Mutating an antibody Fv against a MafI family immunity protein

The target is a MafI family immunity protein from Microbulbifer, possibly a single domain of it: MSTINMEYLIKEGRELLQNLEDLASSYHVKSDMHEKLSWETVGIGGMLSQLVSGSELTYSLISSNLEKEWGQELVDSHPDLFKRVYRFRDAYYRAKNT

The starting Fv, numbered sequentially along each chain: VH: DVQLKQSGPGLVQPSQSLSITCTVSGFSLTLAWDHWVRQSPGKGLEWLGVILQFGSVTYNAAFISRLTISKDNSKSQVFFKMNSLQANDTGIYYCGRLDVDDEMMYWGQGTSVTVSS VL: DIQMTQTTSSLSASLGDRVTISCRASQDVKNNVNWYQQKPDGTVKLLIYYTSELQSGVPSRFSGSGSGTDYSLTISNLEQEDIATYFCQQLASKSFTFGGGTKLEIK

The predicted pose of the binder on its target:
């Protein structure tokens, strides 16, 4: 049985794009934290685009090591958002294998 | 019908700044990101950066120290500013709008930039 | 940075031919490859995203394929309007590098 709800996953992806940009805006535009959050947003956008188009799913342009990409400071400061991003990426990869 | 119209000066003196405005018309209310790309005789096509829907930016690391991208969503305008131009910055600069949901990409007409030496 | 190599800089073919343009990445890009067409007048458009997905409005004679480090764009039934330079681009790393381009000419 598939446990993946595509409409839910697409909705979560759109919300994550907004929430990641909102968080990025709390950091100076050229800061390391802004850069990390903006690149995460770009990566989520690539995954979202593949989900919406119904195309053959592939990996996003962004590395699979999410903790390394975020770094400890960002993970510790925003554990709930980190968890949501991790779960979304995990669900995307499982949809790819279904 | 989505159109991107670019404006800005074509001739720039060395060490001066380049400013280009990309004005978007006909675009829907979906999420849109605006990329910047240039094409030069010596380096071909180079990705410069992207500004996201609400103003978050990321840049090619090679350009981050002298490039600023900003936008005004109420005017449907995207602004590109690059400082300290040299002769090897001569080329054609493009803005491109991506509809995030469906991968539709629309390109501006290009801005030909010559840096006189 | 990931380098994208189009070893063929120029390619001649006849109308109606099937043409394949190759692009090689310096490392696995996991199908994160786009293809662009640049007309002689400088007009640029996206043809293919994510290796094989046709952008809306692109003729079905264009197709993309590949995996790992090896990718290709195929034009079946070549038409006069396909005279252009074709670029691949990787989107697997933060530099989003392009190939050097392959100029397609009709003989």
């Amino acid at each position: 049985m598939s446990t993946i709800n595509m409409e839910y996953l697409i909705k979560e992806g759109r919300e994550l794009l907004q929430n990641l940009e909102d968080l990025a805006s709390s950091y100076h535009v050229k800061s390391d934290m802004h850069e990390k959050l903006s690149w995460e947003t770009v990566g989520i956008g690539g995954m979202l685009s593949q989900l919406v188009s119904g195309s053959e799913l592939t990996y996003s342009l962004i590395s699979s090591n999410l903790e390394k990409e975020w770094g400890q400071e960002l993970v510790d400061s925003h554990p709930d958002l980190f968890k949501r991003v991790y779960r979304f990426r995990d669900a995307y990869y499982r949809a790819k294998n279904t | 019908d989505v159109q991107l119209k670019q404006s800005g000066p074509g001739l720039v003196q060395p060490s001066q700044s380049l400013s280009i405005t990309c004005t978007v018309s006909g675009f829907s209310l979906t999420l849109a990101w605006d990329h910047w790309v240039r094409q030069s005789p010596g380096k071909g096509l180079e990705w410069l950066g992207v500004i996201l829907q609400f103003g978050s930016v990321t840049y090619n690391a090679a350009f981050i120290s002298r490039l600023t991208i900003s936008k005004d969503n109420s005017k449907s305008q995207v602004f590109f500013k690059m400082n300290s131009l040299q002769a090897n910055d001569t080329g054609i600069y493009y803005c491109g709008r991506l509809d995030v949901d469906d991968e539709m990409m629309y390109w501006g007409q290009g801005t030909s930039v010559t840096v006189s030496s | 940075d990931i380098q994208m190599t189009q070893t063929t800089s120029s390619l001649s073919a006849s109308l109606g031919d099937r043409v394949t343009i190759s692009c090689r990445a310096s490392q696995d890009v996991k199908n994160n490859v786009n293809w662009y067409q640049q007309k002689p007048d400088g007009t640029v458009k996206l043809l293919i995203y994510y290796t094989s997905e046709l952008q809306s409005g692109v003729p079905s004679r264009f197709s993309g394929s590949g995996s790992g480090t090896d990718y290709s764009l195929t034009i079946s039934n070549l038409e006069q309007e396909d005279i252009a330079t074709y670029f691949c681009q990787q989107l697997a790393s933060k530099s989003f590098t392009f190939g050097g381009g392959t100029k397609l000419e009709i003989k």

All structures and binding effects described here are predicted by computation and have not been measured.

Step 1. Heavy W33M + Y59N + D101L is predicted to be very harmful. In the starting design, heavy Trp33 lies against target Thr41, Val42 and Gly45, heavy Tyr59 rests on target Lys30, and heavy Asp101 pairs with target Arg14. The variant cannot be placed reliably on the target. Losing aromatic surface and a salt bridge together is a plausible cause. The starting sequence remains the working design.

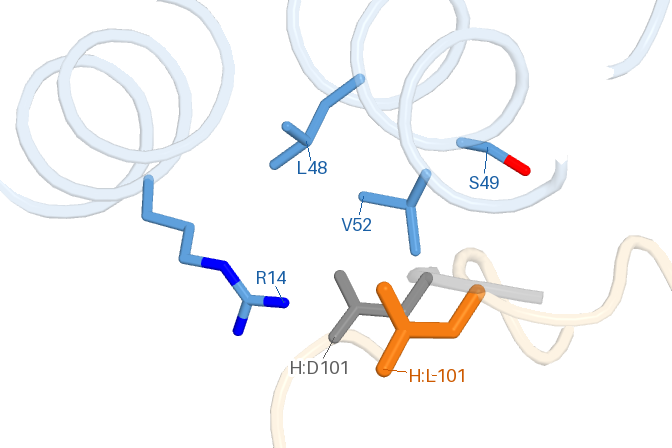
Heavy D101L near target Arg14, Leu48, Ser49 and Val52, with the old side chain gray, the new one orange and target residues blue. Dashes in these pictures mark polar contacts in a single prediction; the description keeps to bonds found in a majority of the models.

Step 2. With heavy V57F + light N32D, predicted binding is reduced. Heavy Phe57 reaches target Val29 and keeps the backbone hydrogen bond to His34, but not the one to Ser38. Light Asp32 hydrogen-bonds to target Ser60, which the asparagine only grazes. Meanwhile, heavy Tyr59 and Leu67 lose contact with target Lys30, perhaps because the bulky ring shifts that edge of the interface. Neither mutation is kept.

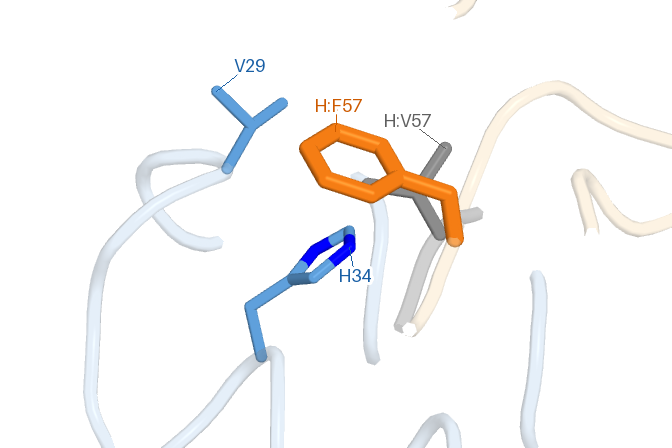
Heavy V57F with target Val29 and His34.

Step 3. The predicted effect of light E53Y + K94L is strongly negative. Light Glu53 in CDR-L2 normally touches target Ser55, and light Lys94 in CDR-L3 lies against target Trp39. Leucine might seem a good partner for tryptophan, but lysine offers a longer reach and a charge that can interact with an aromatic ring. With no dependable model of the complex, that explanation is tentative. The pair is dropped.

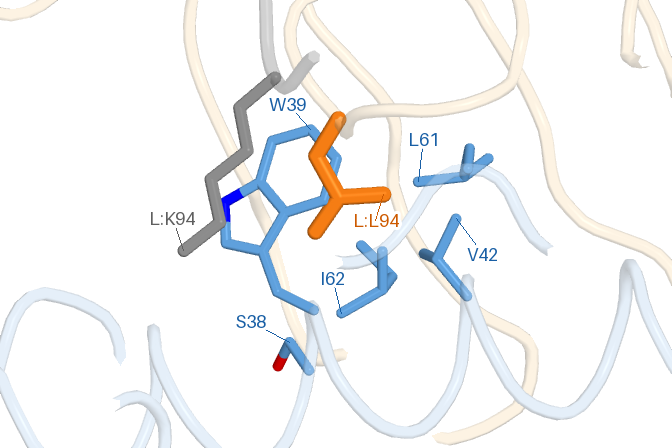
Light K94L, overlaid on the working design's pose, with target Ser38, Trp39, Val42, Leu61 and Ile62.

Step 4. Heavy F54I + light L91F + F96L sharply reduces predicted binding. Heavy Phe54 in CDR-H2 covers target Gln18 and Glu21, and its backbone bonds to Glu21. Light Phe96 nestles against target Trp39 and Leu61, while light Leu91 only brushes Leu61. The variant's placement is uncertain, and an added ring at light 91 apparently cannot make up for the other changes. The working design stands.

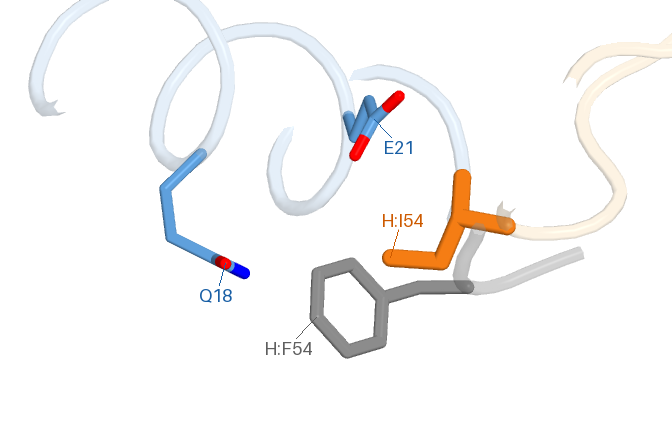
Heavy F54I with target Gln18 and Glu21.

Step 5. Heavy W33H + F54I is predicted to be severely harmful. Histidine is smaller and more polar than tryptophan, and probably covers the helical patch at target Thr41, Val42 and Gly45 less well. Isoleucine again replaces the ring over target Gln18 and Glu21. No credible binding arrangement emerges, and both mutations are discarded.

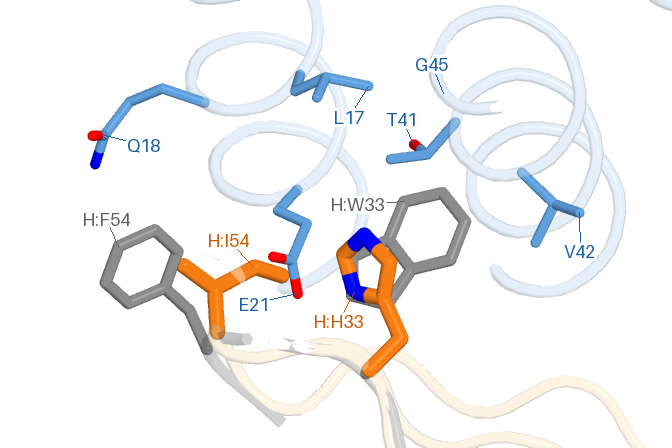
Heavy W33H + F54I, overlaid on the working design's pose, with target Leu17, Gln18, Glu21, Thr41, Val42 and Gly45.

Step 6. For heavy L52K + S56T + light K94E, the predicted effect is large and negative. Heavy Leu52 fits against target Glu21, Thr41 and Val42, where lysine could bury a charge. Heavy Ser56 bonds to target Glu21 through both backbone and side chain, a geometry that an extra methyl might disturb. Light K94E reverses the charge beside target Trp39. The complex is too uncertain to separate these possibilities, and nothing carries forward.

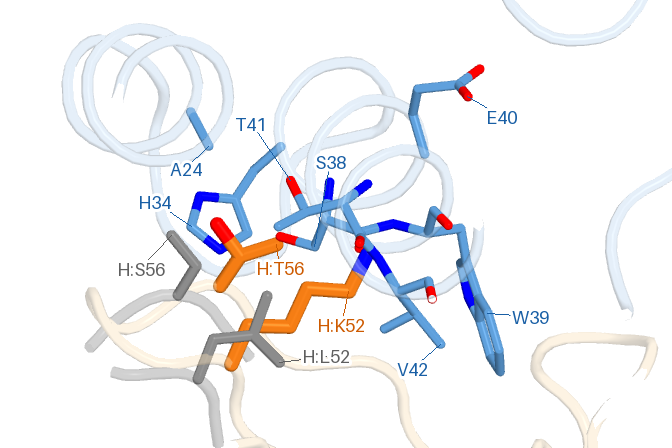
Heavy L52K + S56T, overlaid on the working design's pose, with target Ala24, His34, Ser38, Trp39, Glu40, Thr41 and Val42.

Step 7. Heavy D101Y + light K94V leaves predicted binding greatly reduced. Tyrosine cannot reproduce the salt bridge from heavy Asp101 to target Arg14, and valine has much less reach toward target Trp39 than lysine. Either loss could explain why the variant has no well-defined position on the target. It is set aside.

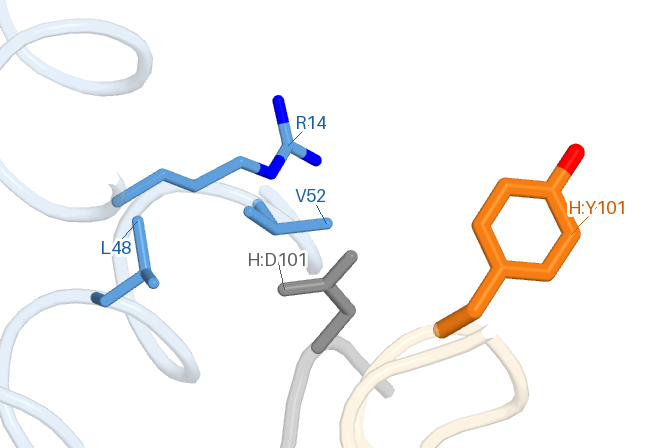
Heavy D101Y, overlaid on the working design's pose, with target Arg14, Leu48 and Val52.

Step 8. Heavy F54R + V57L + V100I is predicted to be helpful. Heavy Arg54 preserves the packing on target Gln18 and Glu21 and the backbone bond to Glu21, while adding a salt bridge to Asp22. Its long, positive side chain seems well matched to this acidic stretch of helix. Heavy Leu57 reaches target Val29 and retains the backbone bonds to His34 and Ser38. Heavy Ile100 trades contact with target Gly45 for a backbone bond to Ser49, and light Tyr50 gains packing on target Tyr59. The credit cannot be divided among the mutations, and all three enter the working design.

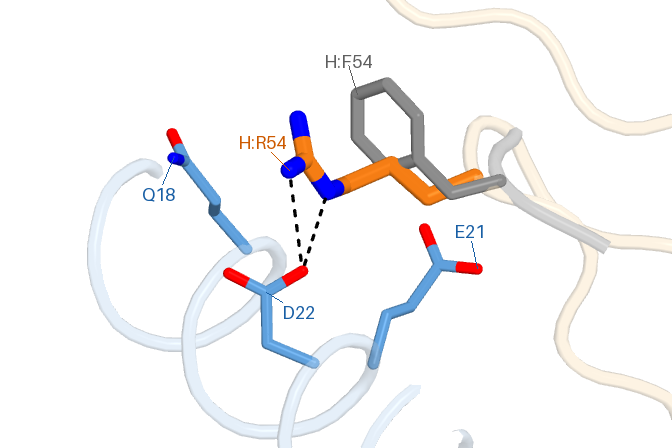
Heavy F54R with target Gln18, Glu21 and Asp22.

Step 9. Heavy T58D + light K94L has a strongly negative predicted effect. Heavy Thr58 sits against target Ser38 and Trp39, and light Lys94 touches the same tryptophan. Aspartate would put a charge on this packing surface, near target Glu35, just as the lysine's positive charge disappears. No trustworthy pose is available to check that reading, and the pair is rejected.

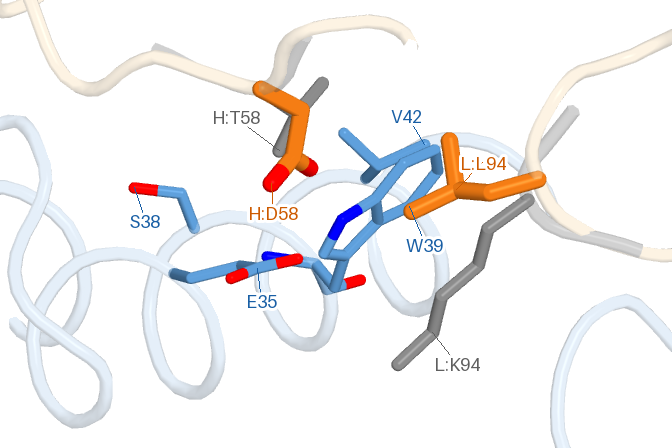
Heavy T58D + light K94L, overlaid on the working design's pose, with target Glu35, Ser38, Trp39 and Val42.

Step 10. With heavy R54Y + light K94S, predicted binding is much reduced, and the variant cannot be positioned with confidence. Tyrosine gives up the charge that pairs with target Asp22, though phenylalanine is accommodated here in the starting design. Suspicion therefore also falls on light Ser94, which offers little surface to target Trp39. The working design is unchanged.

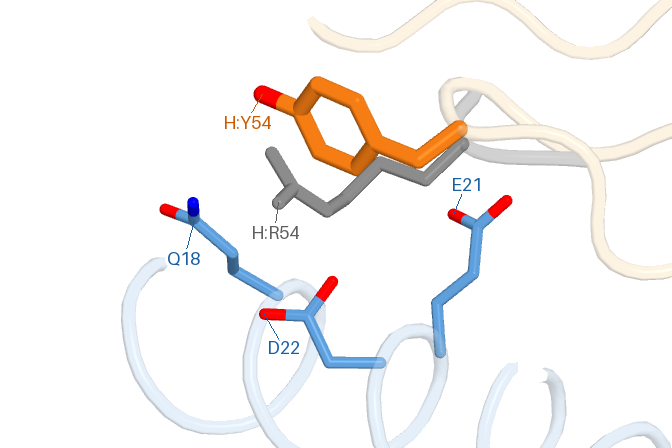
Heavy R54Y with target Gln18, Glu21 and Asp22.

Step 11. Heavy L52A + R54S + light S93I is predicted to be highly harmful. Shortening both heavy side chains likely strips away packing around target Glu21, Thr41 and Val42, along with the salt bridge to Asp22. Light Ser93 only skims target Leu61, and the unreliable model cannot show whether isoleucine adds anything there. None of these is retained.

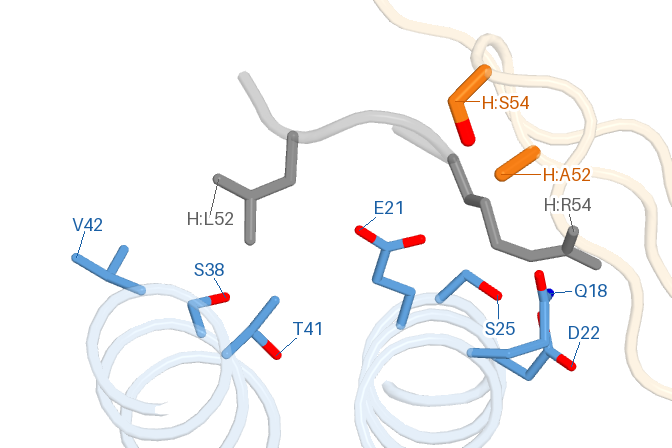
Heavy R54S + L52A with target Gln18, Glu21, Asp22, Ser25, Ser38, Thr41 and Val42.

Step 12. The predicted effect of heavy R54V + light A92R is severely negative. Valine has neither the length nor the charge that heavy Arg54 presents to target Gln18, Glu21 and Asp22. Light Ala92 is in faint contact with target Ser60 and Leu61, and arginine may crowd that loop. The binding geometry is unresolved, and the variant is dropped.

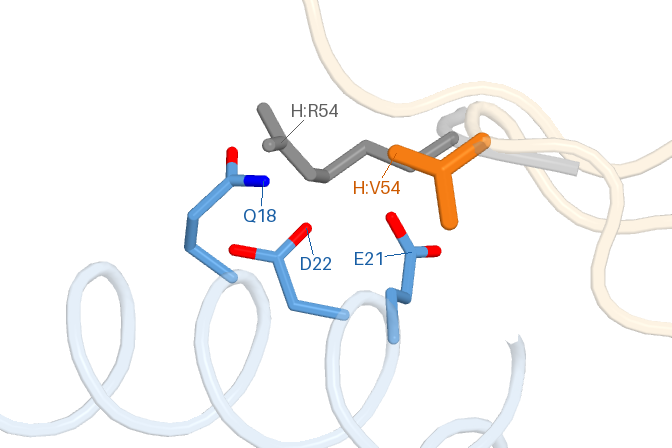
Heavy R54V with target Gln18, Glu21 and Asp22.

Step 13. Light L91I + F96P greatly reduces predicted binding, leaving no convincing model of the complex. The change at light 91 is conservative and lies at the margin of target Leu61. Proline at light 96 is the likelier cause, since it removes the ring against target Trp39 and Leu61 and constrains the CDR-L3 backbone. Both are discarded.

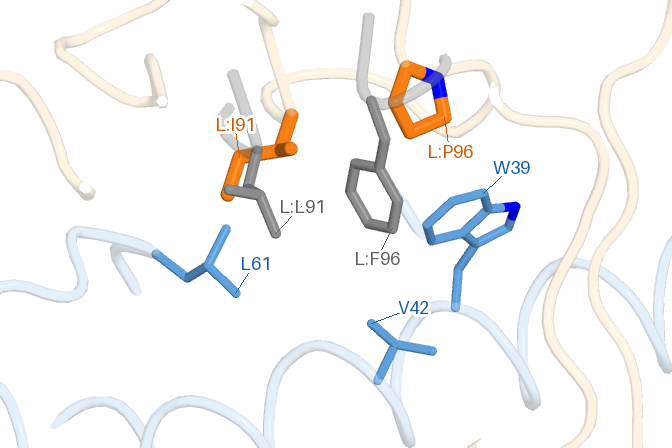
Light F96P + L91I with target Trp39, Val42 and Leu61.

Step 14. With heavy E103Q + light Y49F, predicted binding is improved. Heavy Gln103 packs against and hydrogen-bonds to target Ser49 just as the glutamate does. Light Phe49, in the framework, still grazes target Ser53 but loses the tyrosine's faint contact with Ser55. These contacts do not explain the gain, although shedding a charge and a hydroxyl may make the surface easier to bury. Both mutations join the working design.

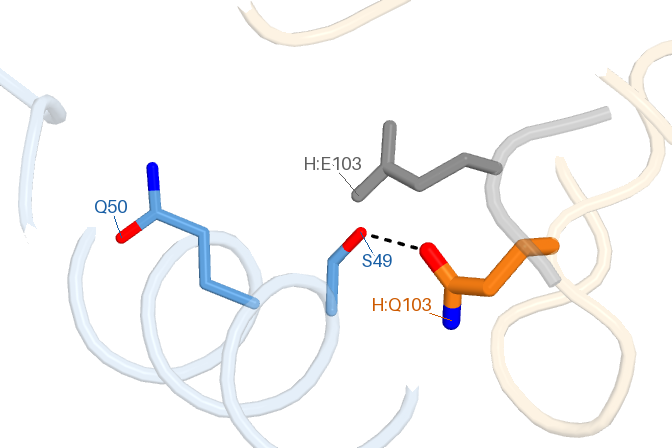
Heavy E103Q with target Ser49 and Gln50.

Step 15. Heavy L57V + light S52K has a positive predicted effect. The restored heavy Val57 keeps contact with target Val29 and the backbone bond to His34, but loses the bond to Ser38. Light 52 has no persistent target contact as either serine or lysine. Elsewhere, heavy Arg54 now packs against target Asp22, light Phe49 settles onto target Ser53, and light Lys30 forms a backbone bond to target Thr58. The benefit may come from a small adjustment across the interface, which cannot be assigned to either mutation. Both are kept.

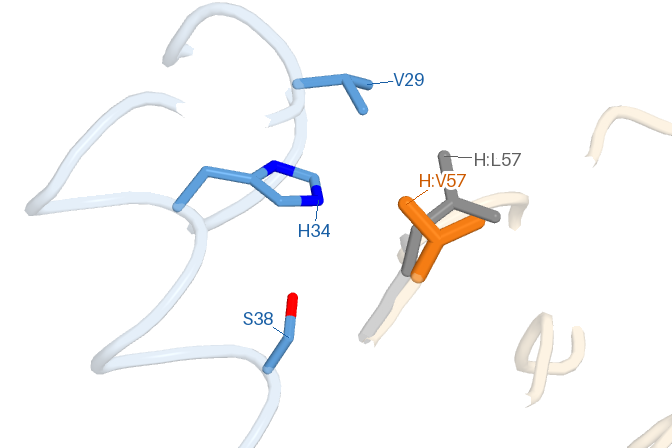
Heavy L57V with target Val29, His34 and Ser38.

The best design carries heavy F54R + V100I + E103Q and light Y49F + S52K. Its modelled interface is confident, and its predicted binding is greatly improved over the start: VH: DVQLKQSGPGLVQPSQSLSITCTVSGFSLTLAWDHWVRQSPGKGLEWLGVILQRGSVTYNAAFISRLTISKDNSKSQVFFKMNSLQANDTGIYYCGRLDIDDQMMYWGQGTSVTVSS VL: DIQMTQTTSSLSASLGDRVTISCRASQDVKNNVNWYQQKPDGTVKLLIFYTKELQSGVPSRFSGSGSGTDYSLTISNLEQEDIATYFCQQLASKSFTFGGGTKLEIK

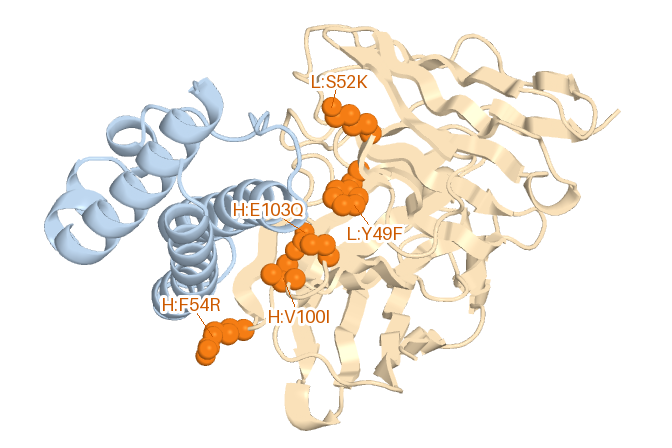
The whole final complex, with the target pale blue, the binder pale orange and side chains that differ from the start as orange spheres.

The predictions favor a binder that covers the target's helices with substantial side chains and meets their charges. Heavy Trp33 and Leu52 supply hydrophobic surface at target Thr41 and Val42. Target Trp39 is surrounded by heavy Trp47 and Thr58 and light Lys94 and Phe96, with the light residues also covering target Leu61. The acidic patch at target Glu21 and Asp22 suits a long, positive residue at heavy 54, supported by hydrogen bonds to Glu21 from heavy Ser56 and the CDR-H2 backbone. Target Arg14 pairs with an acid at heavy 101.

Toward the edges, the predictions favor valine or leucine over phenylalanine at heavy 57, with the contacts to target Lys30 preserved. They also favor neutral glutamine at heavy 103 together with phenylalanine at light 49, while light Tyr50 stays against target Gln50 and Tyr59. The changes to avoid are replacing heavy Trp33, Leu52 or Asp101, replacing light Lys94 or Phe96, and putting short or β-branched residues at heavy 54. Every such variant is predicted to bind far worse, but each carries other mutations too, so no single position is proven essential.